# Reading a minibinder interface on LZIC, one replacement at a time

## The target and its site

The target is Protein LZIC, a protein whose name is short for leucine zipper and CTNNBIP1 domain containing. The sequence here is the form shared across jawed vertebrates (Gnathostomata), and it may cover only one domain of the protein. The binder is a minibinder of 65 residues.

Target sequence: MASRGKTETSKLKQNLEEQLDRLMQQLQDLEECREELDTDEYEETKKETLEQLSEFNDSLKKIMSGNMTLVDELSGMQLAIQAAISQAFKTPEVIRLFAKKQPGQLRTRLAEMDRDLMVGKLERDLHTQQKVEILTALRKLGEKLTGEDEAFLSANAGAVLSQFEKVSTDLGSGDKVLALASFGVEKAKK

Starting binder sequence: MTLEEFIERMREDPEFLERVLRFIREEMEKDGISPRTLRVNLRYAFRQEFGVNFLLFENYLRRNR

The two are predicted to dock like this:
């Protein structure tokens, strides 16, 4: 017997989370093999994945407009989609943890990166990039940052990531999602 | 499991090869799902089942016919 304690809303949320997880895993898989794939294949697969994320976000907006009790539950997914579409986040693992609202795991990842930097397993430029992404994600999840963390963000966050943080605070507007996507596309041309 | 180890097992174990091919076929033949979504689902399911990045596997096959 299926559990009566699981509502249709809970099943819908789970199905949406699984769909998002599949698309995020595809982005991670794509970056893992970036050097091995033909440029055309990489670009086409990435474009297709971003289009699917955009379509998924549109579906989320329709669901949220038809059932306002889901707005808080689905807003995290929209933020993750915006992050992926904008290309402001370059680290798929960080986007995934952000989408799942896992501040503890984000903090654990940061501690691992600090250690890896100290022992020479992680390059400083990559550490800086991922730390900025993690700190931005933590702030968006409502976590309080230390003064050192705020200074690190101020010194190291790029224009695209700073714009993402500014626009995504007002999630729920289709125009703001479109603006973020347009901004990220222009920066990705480099 | 590395892609090289996966490929070697497919060469050495005909039952494993058949299992891999059947897995791919069954994922791509699911009804009521667009081809684009089937490809995403296959890539995800393949990693879960075999621990191998499907995009790397597909690229290897294309290069090596």
């Amino acid at each position: 017997m299926a559990s009566r304690g699981k509502t249709e809303t809970s099943k819908l949320k789970q199905n949406l989370e699984e769909q998002l997880d599949r698309l995020m895993q595809q982005l991670q898989d794509l970056e893992e093999c970036r050097e091995e794939l033909d440029t055309d294949e990489y670009e086409e697969t990435k474009k297709e994945t971003l289009e699917q994320l955009s379509e998924f976000n549109d579906s989320l907006k329709k669901i949220m407009s038809g059932n306002m009790t889901l707005v808080d539950e689905l807003s995290g997914m929209q933020l993750a989609i915006q992050a992926a579409i904008s290309q402001a986040f370059k680290t798929p693992e960080v986007i995934r943890l952000f989408a799942k609202k896992q501040p503890g795991q984000l903090r654990t990842r940061l501690a691992e990166m600090d250690r890896d930097l100290m022992v020479g397993k992680l390059e400083r430029d990559l550490h800086t990039q991922q730390k900025v992404e993690i700190l931005t994600a933590l702030r968006k999840l409502g976590e309080k940052l230390t003064g050192e963390d705020e200074a690190f963000l101020s010194a190291n966050a790029g224009a695209v990531l700073s714009q993402f943080e500014k626009v995504s605070t007002d999630l729920g507007s289709g125009d703001k999602v479109l603006a973020l996507a347009s901004f990220g596309v222009e920066k990705a041309k480099k | 499991m590395t892609l090289e180890e996966f490929i070697e097992r497919m060469r050495e174990d005909p039952e494993f090869l058949e299992r891999v091919l059947r897995f791919i076929r069954e994922e791509m033949e699911k009804d009521g799902i667009s081809p684009r979504t089937l490809r995403v689902n296959l890539r995800y399911a393949f990693r879960q089942e075999f621990g191998v990045n499907f995009l790397l596997f597909e690229n290897y096959l294309r290069r090596n016919r």

The site is made almost entirely of helix surface. One stretch runs from Gln19 to Glu36, a second from Glu41 to Glu55, and Leu37 sits in the loop between them. Much of it is acidic: Asp21, Asp29, Glu32, Glu36, Glu41, Glu48, Glu51 and Glu55 all belong to it. Among those charges lies a smaller greasy patch that includes Leu23, Leu30 and Cys33.

The starting binder meets this surface with its helices 3 and 4 and the loop that joins them. On helix 3, Arg36, Arg39 and Arg47 form salt bridges with target acids, Arg43 hydrogen-bonds to Gln26, and Val40 and Tyr44 lie against Arg22 and its neighbors. In the loop, Asn53 hydrogen-bonds around Asp29. On helix 4, Leu55 and Leu56 cover the greasy patch, and Arg62 pairs with Glu41.

Every structure and every ranking below is computed; nothing has been measured in a lab. Each variant is compared with the baseline, meaning the best design so far. A variant that ranks better becomes the new baseline with all its replacements; otherwise the baseline stays as it is.

## Helix 3 and its row of arginines

The first variant carries Arg43Lys and Arg47Met, both on helix 3, and it ranks far worse than the baseline. In the baseline, Arg43 hydrogen-bonds to the target's Gln26 and lies against it, while Arg47 forms salt bridges with Asp29 and Glu32. In the variant, the model cannot place either new side chain reliably. Methionine has no charge to offer two acids, which probably hurts, but the pair is not separated, so the share of Arg43Lys is unknown.

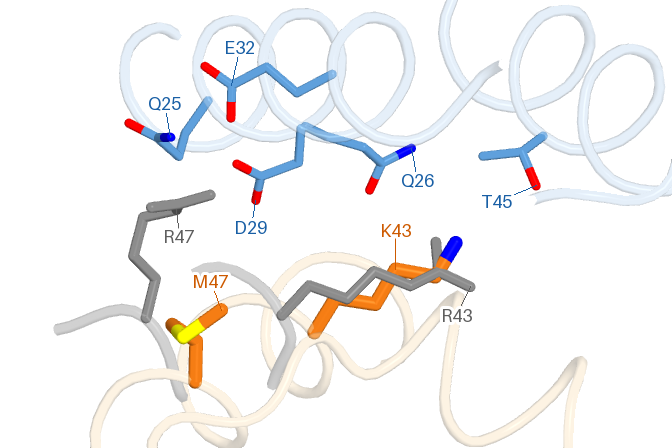
Arg43Lys and Arg47Met, with the old side chains in gray, the new ones in orange and the target's Gln25, Gln26, Asp29, Glu32 and Thr45 in blue. Here and below, any dashes link polar atoms that lie close in one sampled model; the text counts only contacts that most of the models share.

Next come Arg36Val, near the start of helix 3, and Arg47Lys, further along it. This variant also ranks far worse. Arg36 rests on the target's Gln52 and pairs with Glu55; Val36 keeps the first contact and loses the second, as an uncharged side chain must. Lys47 still pairs with Asp29 but no longer with Glu32. Leu55 picks up a contact with Thr45, which does not rescue the ranking. Both positions give up a salt bridge, and the result cannot be divided between them.

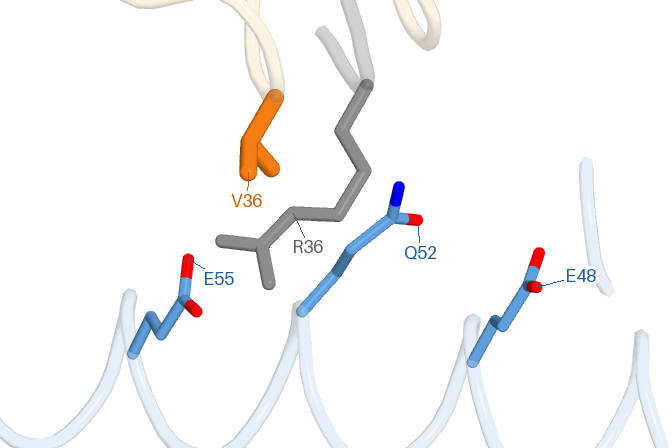
Arg36Val beside the target's Glu48, Gln52 and Glu55.

A third variant combines two neighbors on helix 3, Arg43Tyr and Tyr44Phe. It is computed to be strongly unfavorable. The baseline's Arg43 holds Gln26, and its Tyr44 lies against the target's Arg22 and Gln25. Neither replacement settles into a dependable position. Tyr44Phe removes only a hydroxyl, whereas Arg43Tyr removes a positive charge from an acidic neighborhood, so the second looks like the more drastic change. That is an inference, since the two are tested only together.

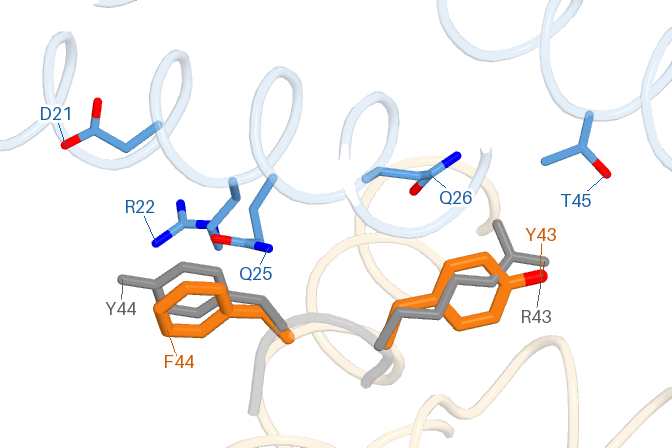
Arg43Tyr and Tyr44Phe near the target's Asp21, Arg22, Gln25, Gln26 and Thr45.

Arg43Glu, on its own, gives a cleaner reading of position 43. It ranks far worse than the baseline. The arginine's hydrogen bond to Gln26 and its packing there have no reliable counterpart in the variant, because the glutamate's placement is uncertain. The likely reason is charge: the replacement puts a negative side chain where the target already has many.

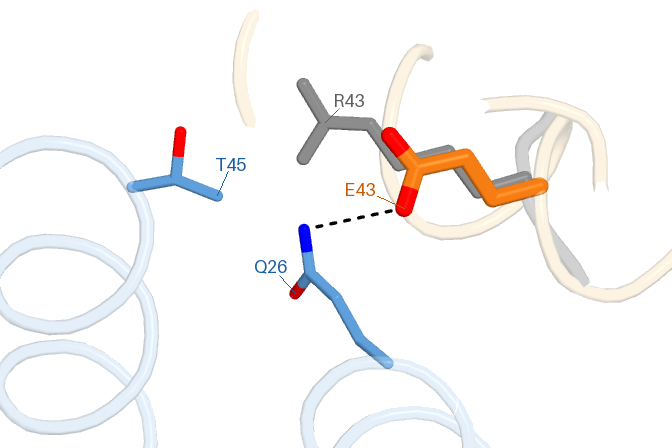
Arg43Glu beside the target's Gln26 and Thr45.

## Position 55 on helix 4, and its partners on helix 3

Leu55Phe changes a residue near the start of helix 4, over the target's greasy patch. This variant ranks better and becomes the baseline. Leu55 touches Asp29, Leu30 and Cys33. Phe55 keeps all three and reaches Gln26 and Thr45 as well, so it now contacts both stretches of the site. Arg47 also gains packing against Asp29. A larger, aromatic side chain simply covers more of this surface, which is a reasonable explanation for the gain.

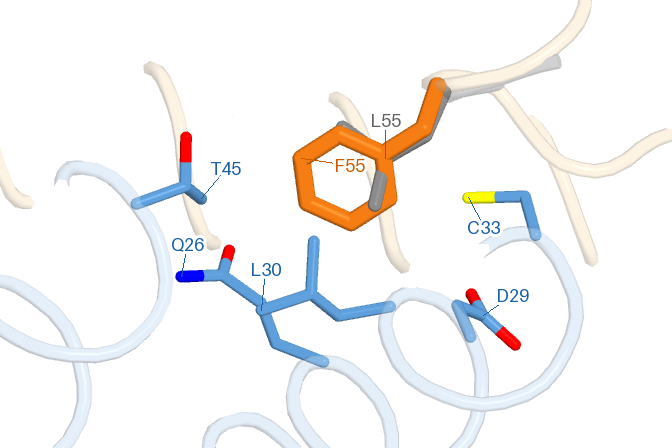
Leu55Phe with the target's Gln26, Asp29, Leu30, Cys33 and Thr45.

With Phe55 in place, the next variant pairs Arg36Asp with Arg47Lys on helix 3. It ranks worse, though not drastically so. Lys47 keeps everything Arg47 has: packing on Asp29 and salt bridges with Asp29 and Glu32. Asp36, by contrast, has only a marginal contact with Gln52 and loses the salt bridge with Glu55. Asn59 on helix 4 also drops its hydrogen bond to the backbone of Glu36. The contacts point toward position 36, where an acid now faces acids, but the pair is not split.

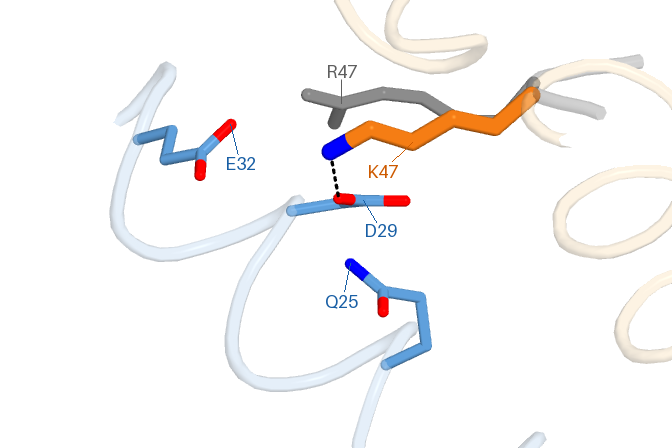
Arg47Lys beside the target's Gln25, Asp29 and Glu32.

Arg36Tyr and Arg43Lys, again both on helix 3, make a variant that ranks far worse. Tyr36 does find surface to lie on, touching Glu48 and Gln52, but it cannot replace the salt bridge with Glu55. Lys43 still rests on Gln26 without the hydrogen bond that Arg43 makes. Arg47 loses its packing on Asp29 too. More contact area at position 36 evidently does not make up for these losses, whichever of them matters most.

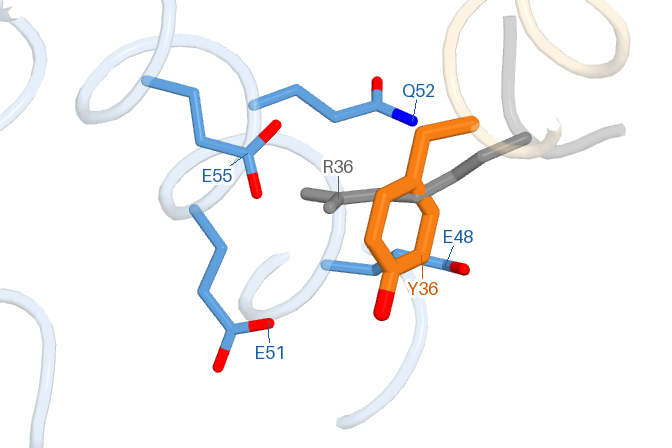
Arg36Tyr with the target's Glu48, Glu51, Gln52 and Glu55.

## The connecting loop and the residues around it

Asn53Leu, in the loop between helices 3 and 4, comes together with Arg63Glu, near the end of helix 4. The variant is computed to be strongly unfavorable. Asn53 packs on Asp29 and hydrogen-bonds to its backbone; leucine cannot form that bond through its side chain. Arg63 has no steady contact in the baseline, yet glutamate brings a negative charge to an acidic region. Neither new side chain is placed with confidence, so the blame stays shared.

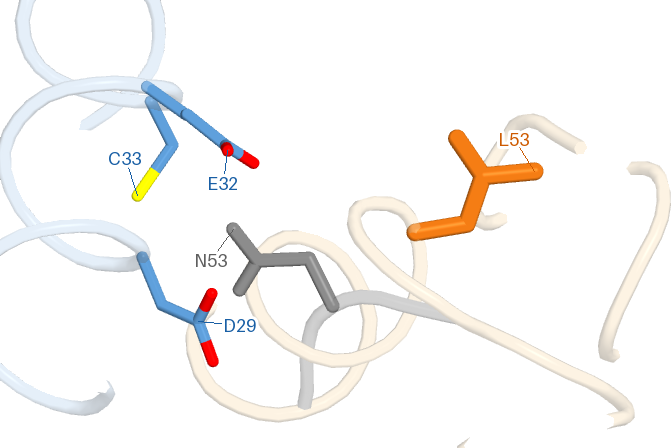
Asn53Leu, with the variant laid onto the earlier design's pose, near the target's Asp29, Glu32 and Cys33.

Another variant combines Arg43Val on helix 3 with Phe55Leu on helix 4, the latter restoring the starting residue. It ranks far worse. Arg43's hydrogen bond to Gln26 is beyond valine's chemistry, and the broad contact made by Phe55 is given up for a smaller side chain. The model does not place either replacement dependably. Both losses are plausible causes, and this variant cannot weigh them.

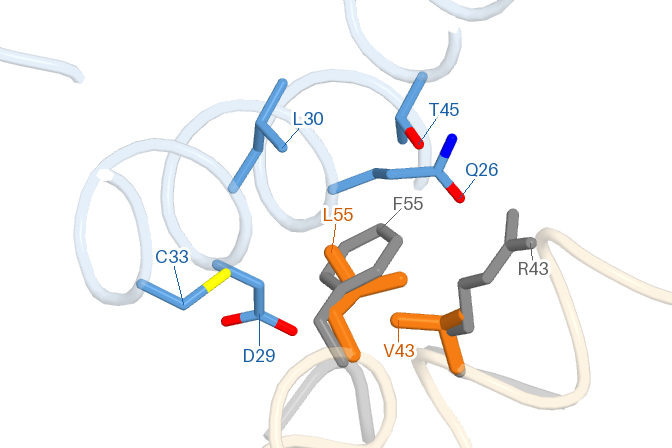
Arg43Val and Phe55Leu with the target's Gln26, Asp29, Leu30, Cys33 and Thr45.

Arg47Tyr tests position 47 alone, toward the end of helix 3, and the variant ranks far worse. Arg47 packs on Asp29 and forms salt bridges with Asp29 and Glu32, while Tyr47 makes no lasting contact with the target at all. Asn53, close by in the loop, also stops packing on Asp29. Tyrosine is large but carries no positive charge, and that is the probable problem opposite two acids.

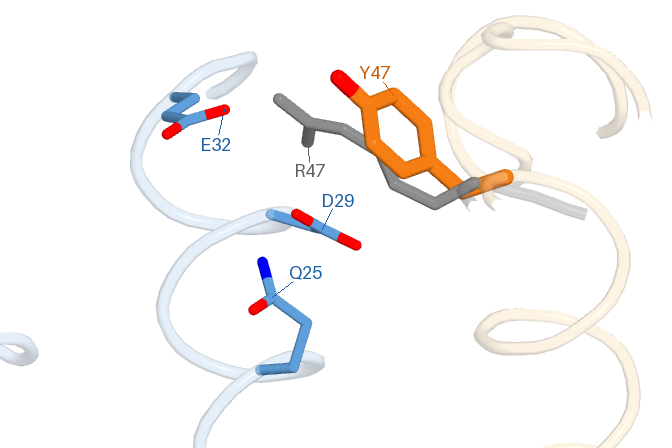
Arg47Tyr beside the target's Gln25, Asp29 and Glu32.

The same Arg47Tyr then appears with Arg62Thr, near the end of helix 4. This variant, too, is far worse than the baseline. Tyr47 again finds no stable partner and Asn53 again loses its packing. Thr62, short and neutral, gives up Arg62's salt bridge with Glu41. Since Arg47Tyr alone already ranks far worse, the cost of Arg62Thr cannot be read from this result.

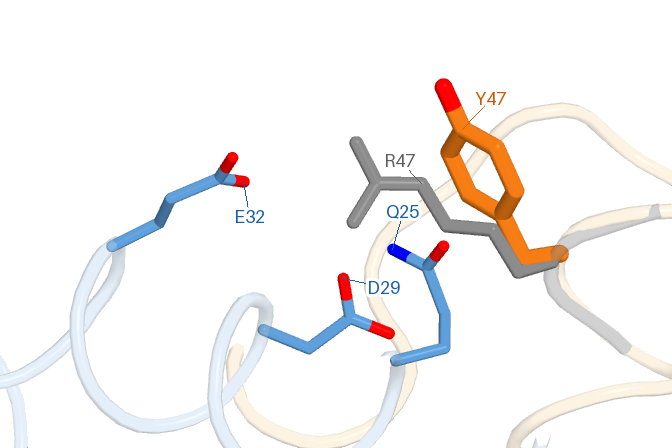
Arg47Tyr, from the variant that also carries Arg62Thr, near the target's Gln25, Asp29 and Glu32.

## The turns on either side of helix 3

Gln48Thr, late in helix 3, is joined by Phe54Pro at the start of helix 4. The variant ranks better, and both replacements enter the baseline. Position 48 has no steady target contact before or after. Phe54 has none either, but Pro54 packs on Asp29. At the other end of helix 3, Arg36 gains a salt bridge with Glu51, packing on Glu55 and a hydrogen bond from its own backbone to Gln52. Proline is rigid and often suits the first turn of a helix, which may help here, but the two replacements are not tested apart.

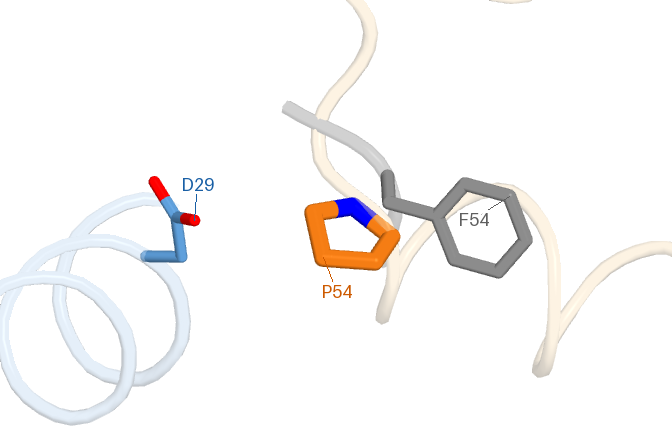
Phe54Pro beside the target's Asp29.

Asp31Gly sits in the loop before helix 3, away from the target. Alone, it ranks worse. Neither residue touches the target, yet all the new contacts of Arg36 with Glu51, Gln52 and Glu55 disappear. Glycine makes a backbone more flexible, so a looser loop could disturb Arg36 indirectly; the contacts themselves do not prove it.

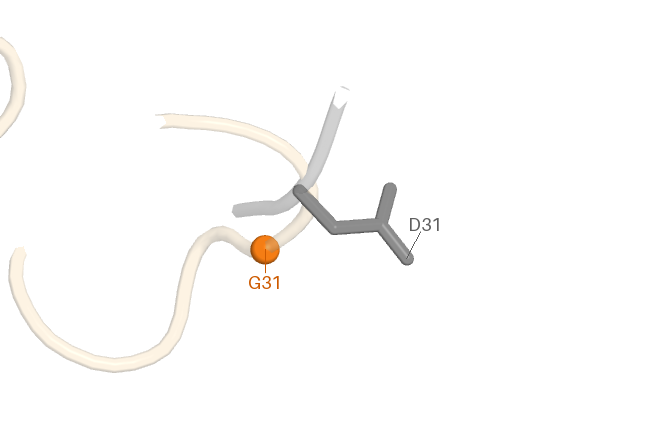
Asp31Gly, in a region with no target residue close enough to draw.

Asp31Gly returns with Val52Ile, in the loop between helices 3 and 4, and this variant ranks worse as well. Position 52 has no steady target contact with either side chain. Arg36 again loses its backbone hydrogen bond to Gln52 and its packing on Glu55, though its salt bridge with Glu51 is not among the losses this time. Val52Ile adds only a little bulk, and nothing in the contacts shows what it contributes.

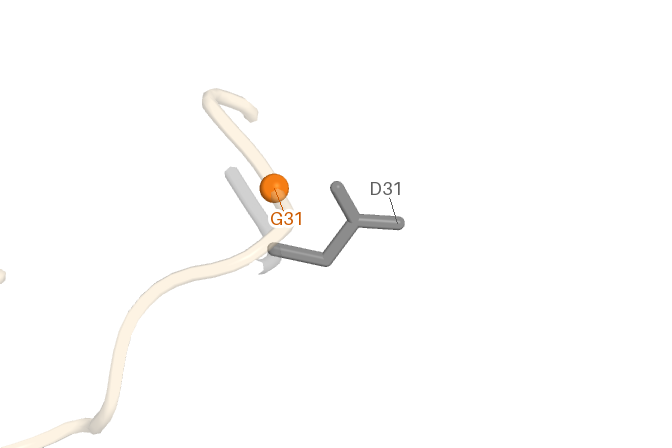
Asp31Gly, from the variant that also carries Val52Ile, with no target residue close enough to draw.

## The middle of helix 3

Arg47Asn is a single replacement, and it ranks far worse than the baseline. In the current model, Arg47 packs on Gln25 and Asp29 and forms a salt bridge with Asp29. Asn47 keeps only a hydrogen bond to Asp29. Elsewhere, Arg63 gains a salt bridge with Asp38, while Arg36 loses its packing on Glu55. Asparagine is polar but shorter and neutral, so one hydrogen bond seems a poor substitute for charge plus reach.

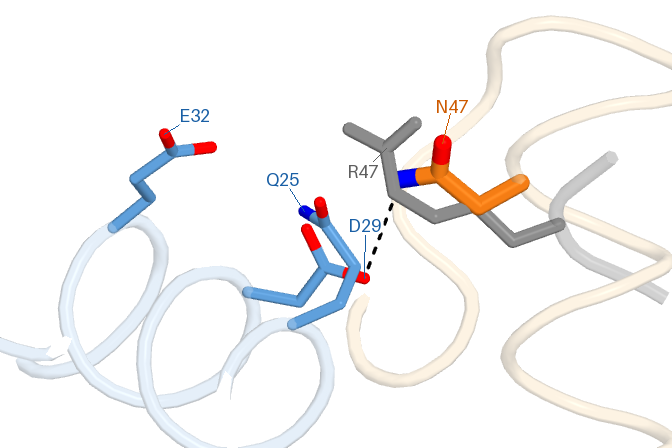
Arg47Asn with the target's Gln25, Asp29 and Glu32.

Tyr44Leu and Arg47Phe change two helix 3 residues together, and the variant is computed to be far less favorable. Tyr44 lies on Arg22 and Gln25; leucine offers neither an aromatic ring nor a hydroxyl. Phe47 removes the charge that pairs with Asp29. Both new side chains are placed without confidence. The loss of charge at 47 is a likely contributor, but the part played by Tyr44Leu remains open.

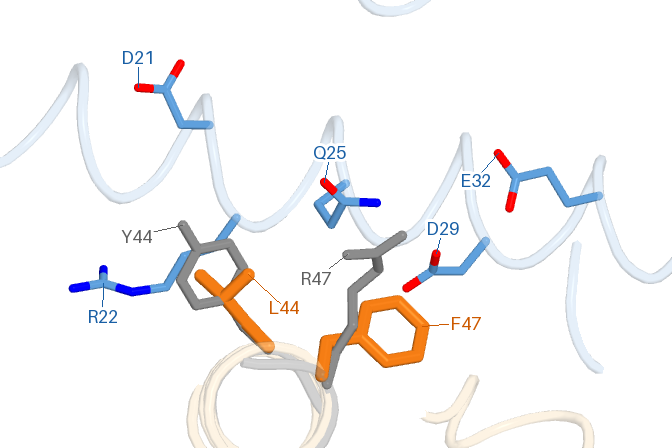
Tyr44Leu and Arg47Phe, laid onto the earlier design's pose, near the target's Asp21, Arg22, Gln25, Asp29 and Glu32.

## The far end of helix 4

Asp31Gly appears once more, now with Asn59Ser on helix 4. This variant ranks better, and both replacements join the baseline. Asn59 packs on Leu37 and hydrogen-bonds to Glu41; Ser59 drops the packing and keeps the hydrogen bond. The contacts of Arg36 are not lost this time. Because Asp31Gly alone ranks worse, the gain points to Asn59Ser or to the combination, but Asn59Ser is never tested alone. Losing a contact does not explain an improvement, so the reason stays open.

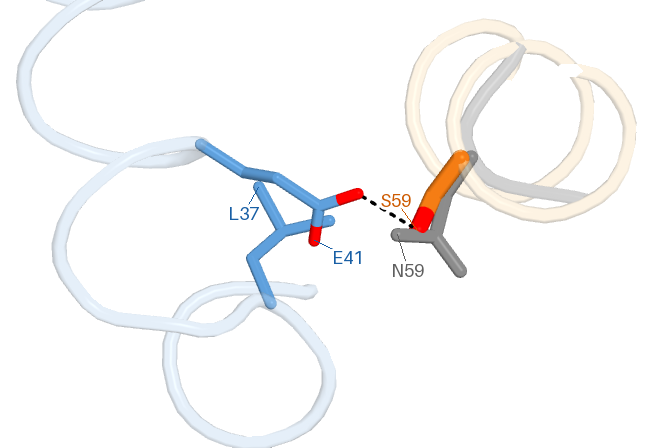
Asn59Ser beside the target's Leu37 and Glu41.

Arg63Tyr, near the end of helix 4, ranks worse than this baseline. Arg63 has only slight contact with Glu36 and Glu41, and Tyr63 forms a hydrogen bond to Asp38. On contacts alone the replacement might look like a gain. A plausible reason for the opposite result is that a positive charge near several acids helps even without a firm contact.

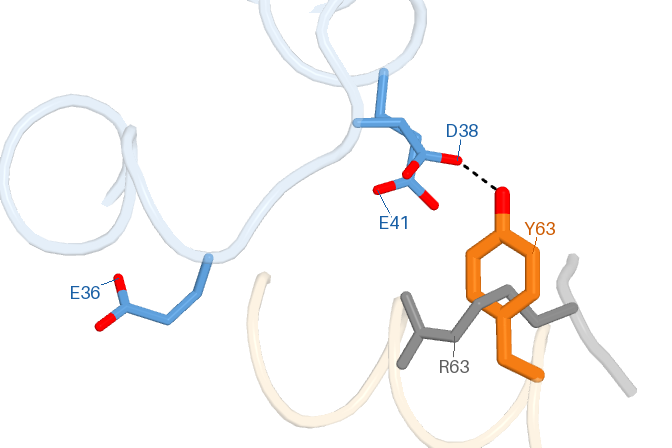
Arg63Tyr with the target's Glu36, Asp38 and Glu41.

## The final design

The best design is therefore the baseline carrying Asp31Gly, Gln48Thr, Phe54Pro, Leu55Phe and Asn59Ser. It ranks far better than the starting binder, and its interface is predicted with confidence.

Final binder sequence: MTLEEFIERMREDPEFLERVLRFIREEMEKGGISPRTLRVNLRYAFRTEFGVNPFLFESYLRRNR

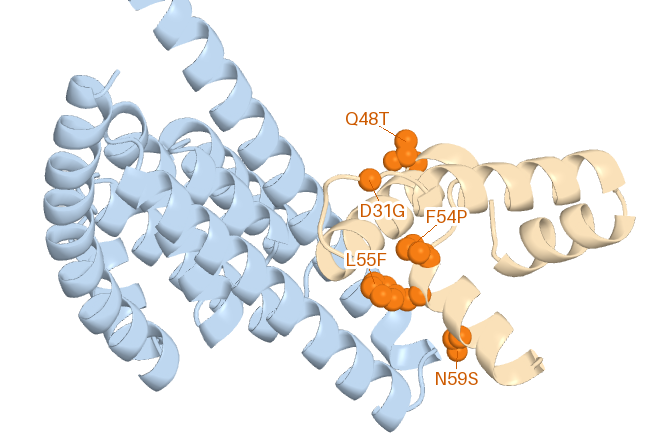
The whole final complex, with the target in pale blue, the binder in pale orange and the side chains that differ from the start as orange spheres.

## What this target wants from a binder

The predictions favor positive charge along helix 3. Position 47 is the clearest case: tyrosine and asparagine each rank far worse alone, and lysine, methionine and phenylalanine appear only in pairs that also lose. Arginine is the best choice seen at 43, where glutamate alone is strongly unfavorable. Arginine is also favored at 36, opposite Glu51 and Glu55, though valine, aspartate and tyrosine are tried there only alongside other changes. Lysine is not shown to be an equal substitute at 43 or 47.

Over Leu30, Cys33 and Thr45, position 55 wants a large aromatic side chain, and phenylalanine improves on leucine by itself. Tyr44 and Asn53 look worth keeping for their contacts with Arg22, Gln25 and Asp29, but their replacements are tested only in combination. Arg39, Val40 and Leu56 make steady modelled contacts and are never changed.

Near the end of helix 4, arginine at 63 is favored over tyrosine, and Arg62 pairs with Glu41, although its own value is not isolated. Threonine at 48 with proline at 54 helps as a pair. Glycine at 31 is unfavorable alone and acceptable alongside serine at 59, so a residue that never touches the target can still matter.

What to avoid is adding acids to this acidic surface, or trading an arginine's charge for bulk or a lone hydrogen bond.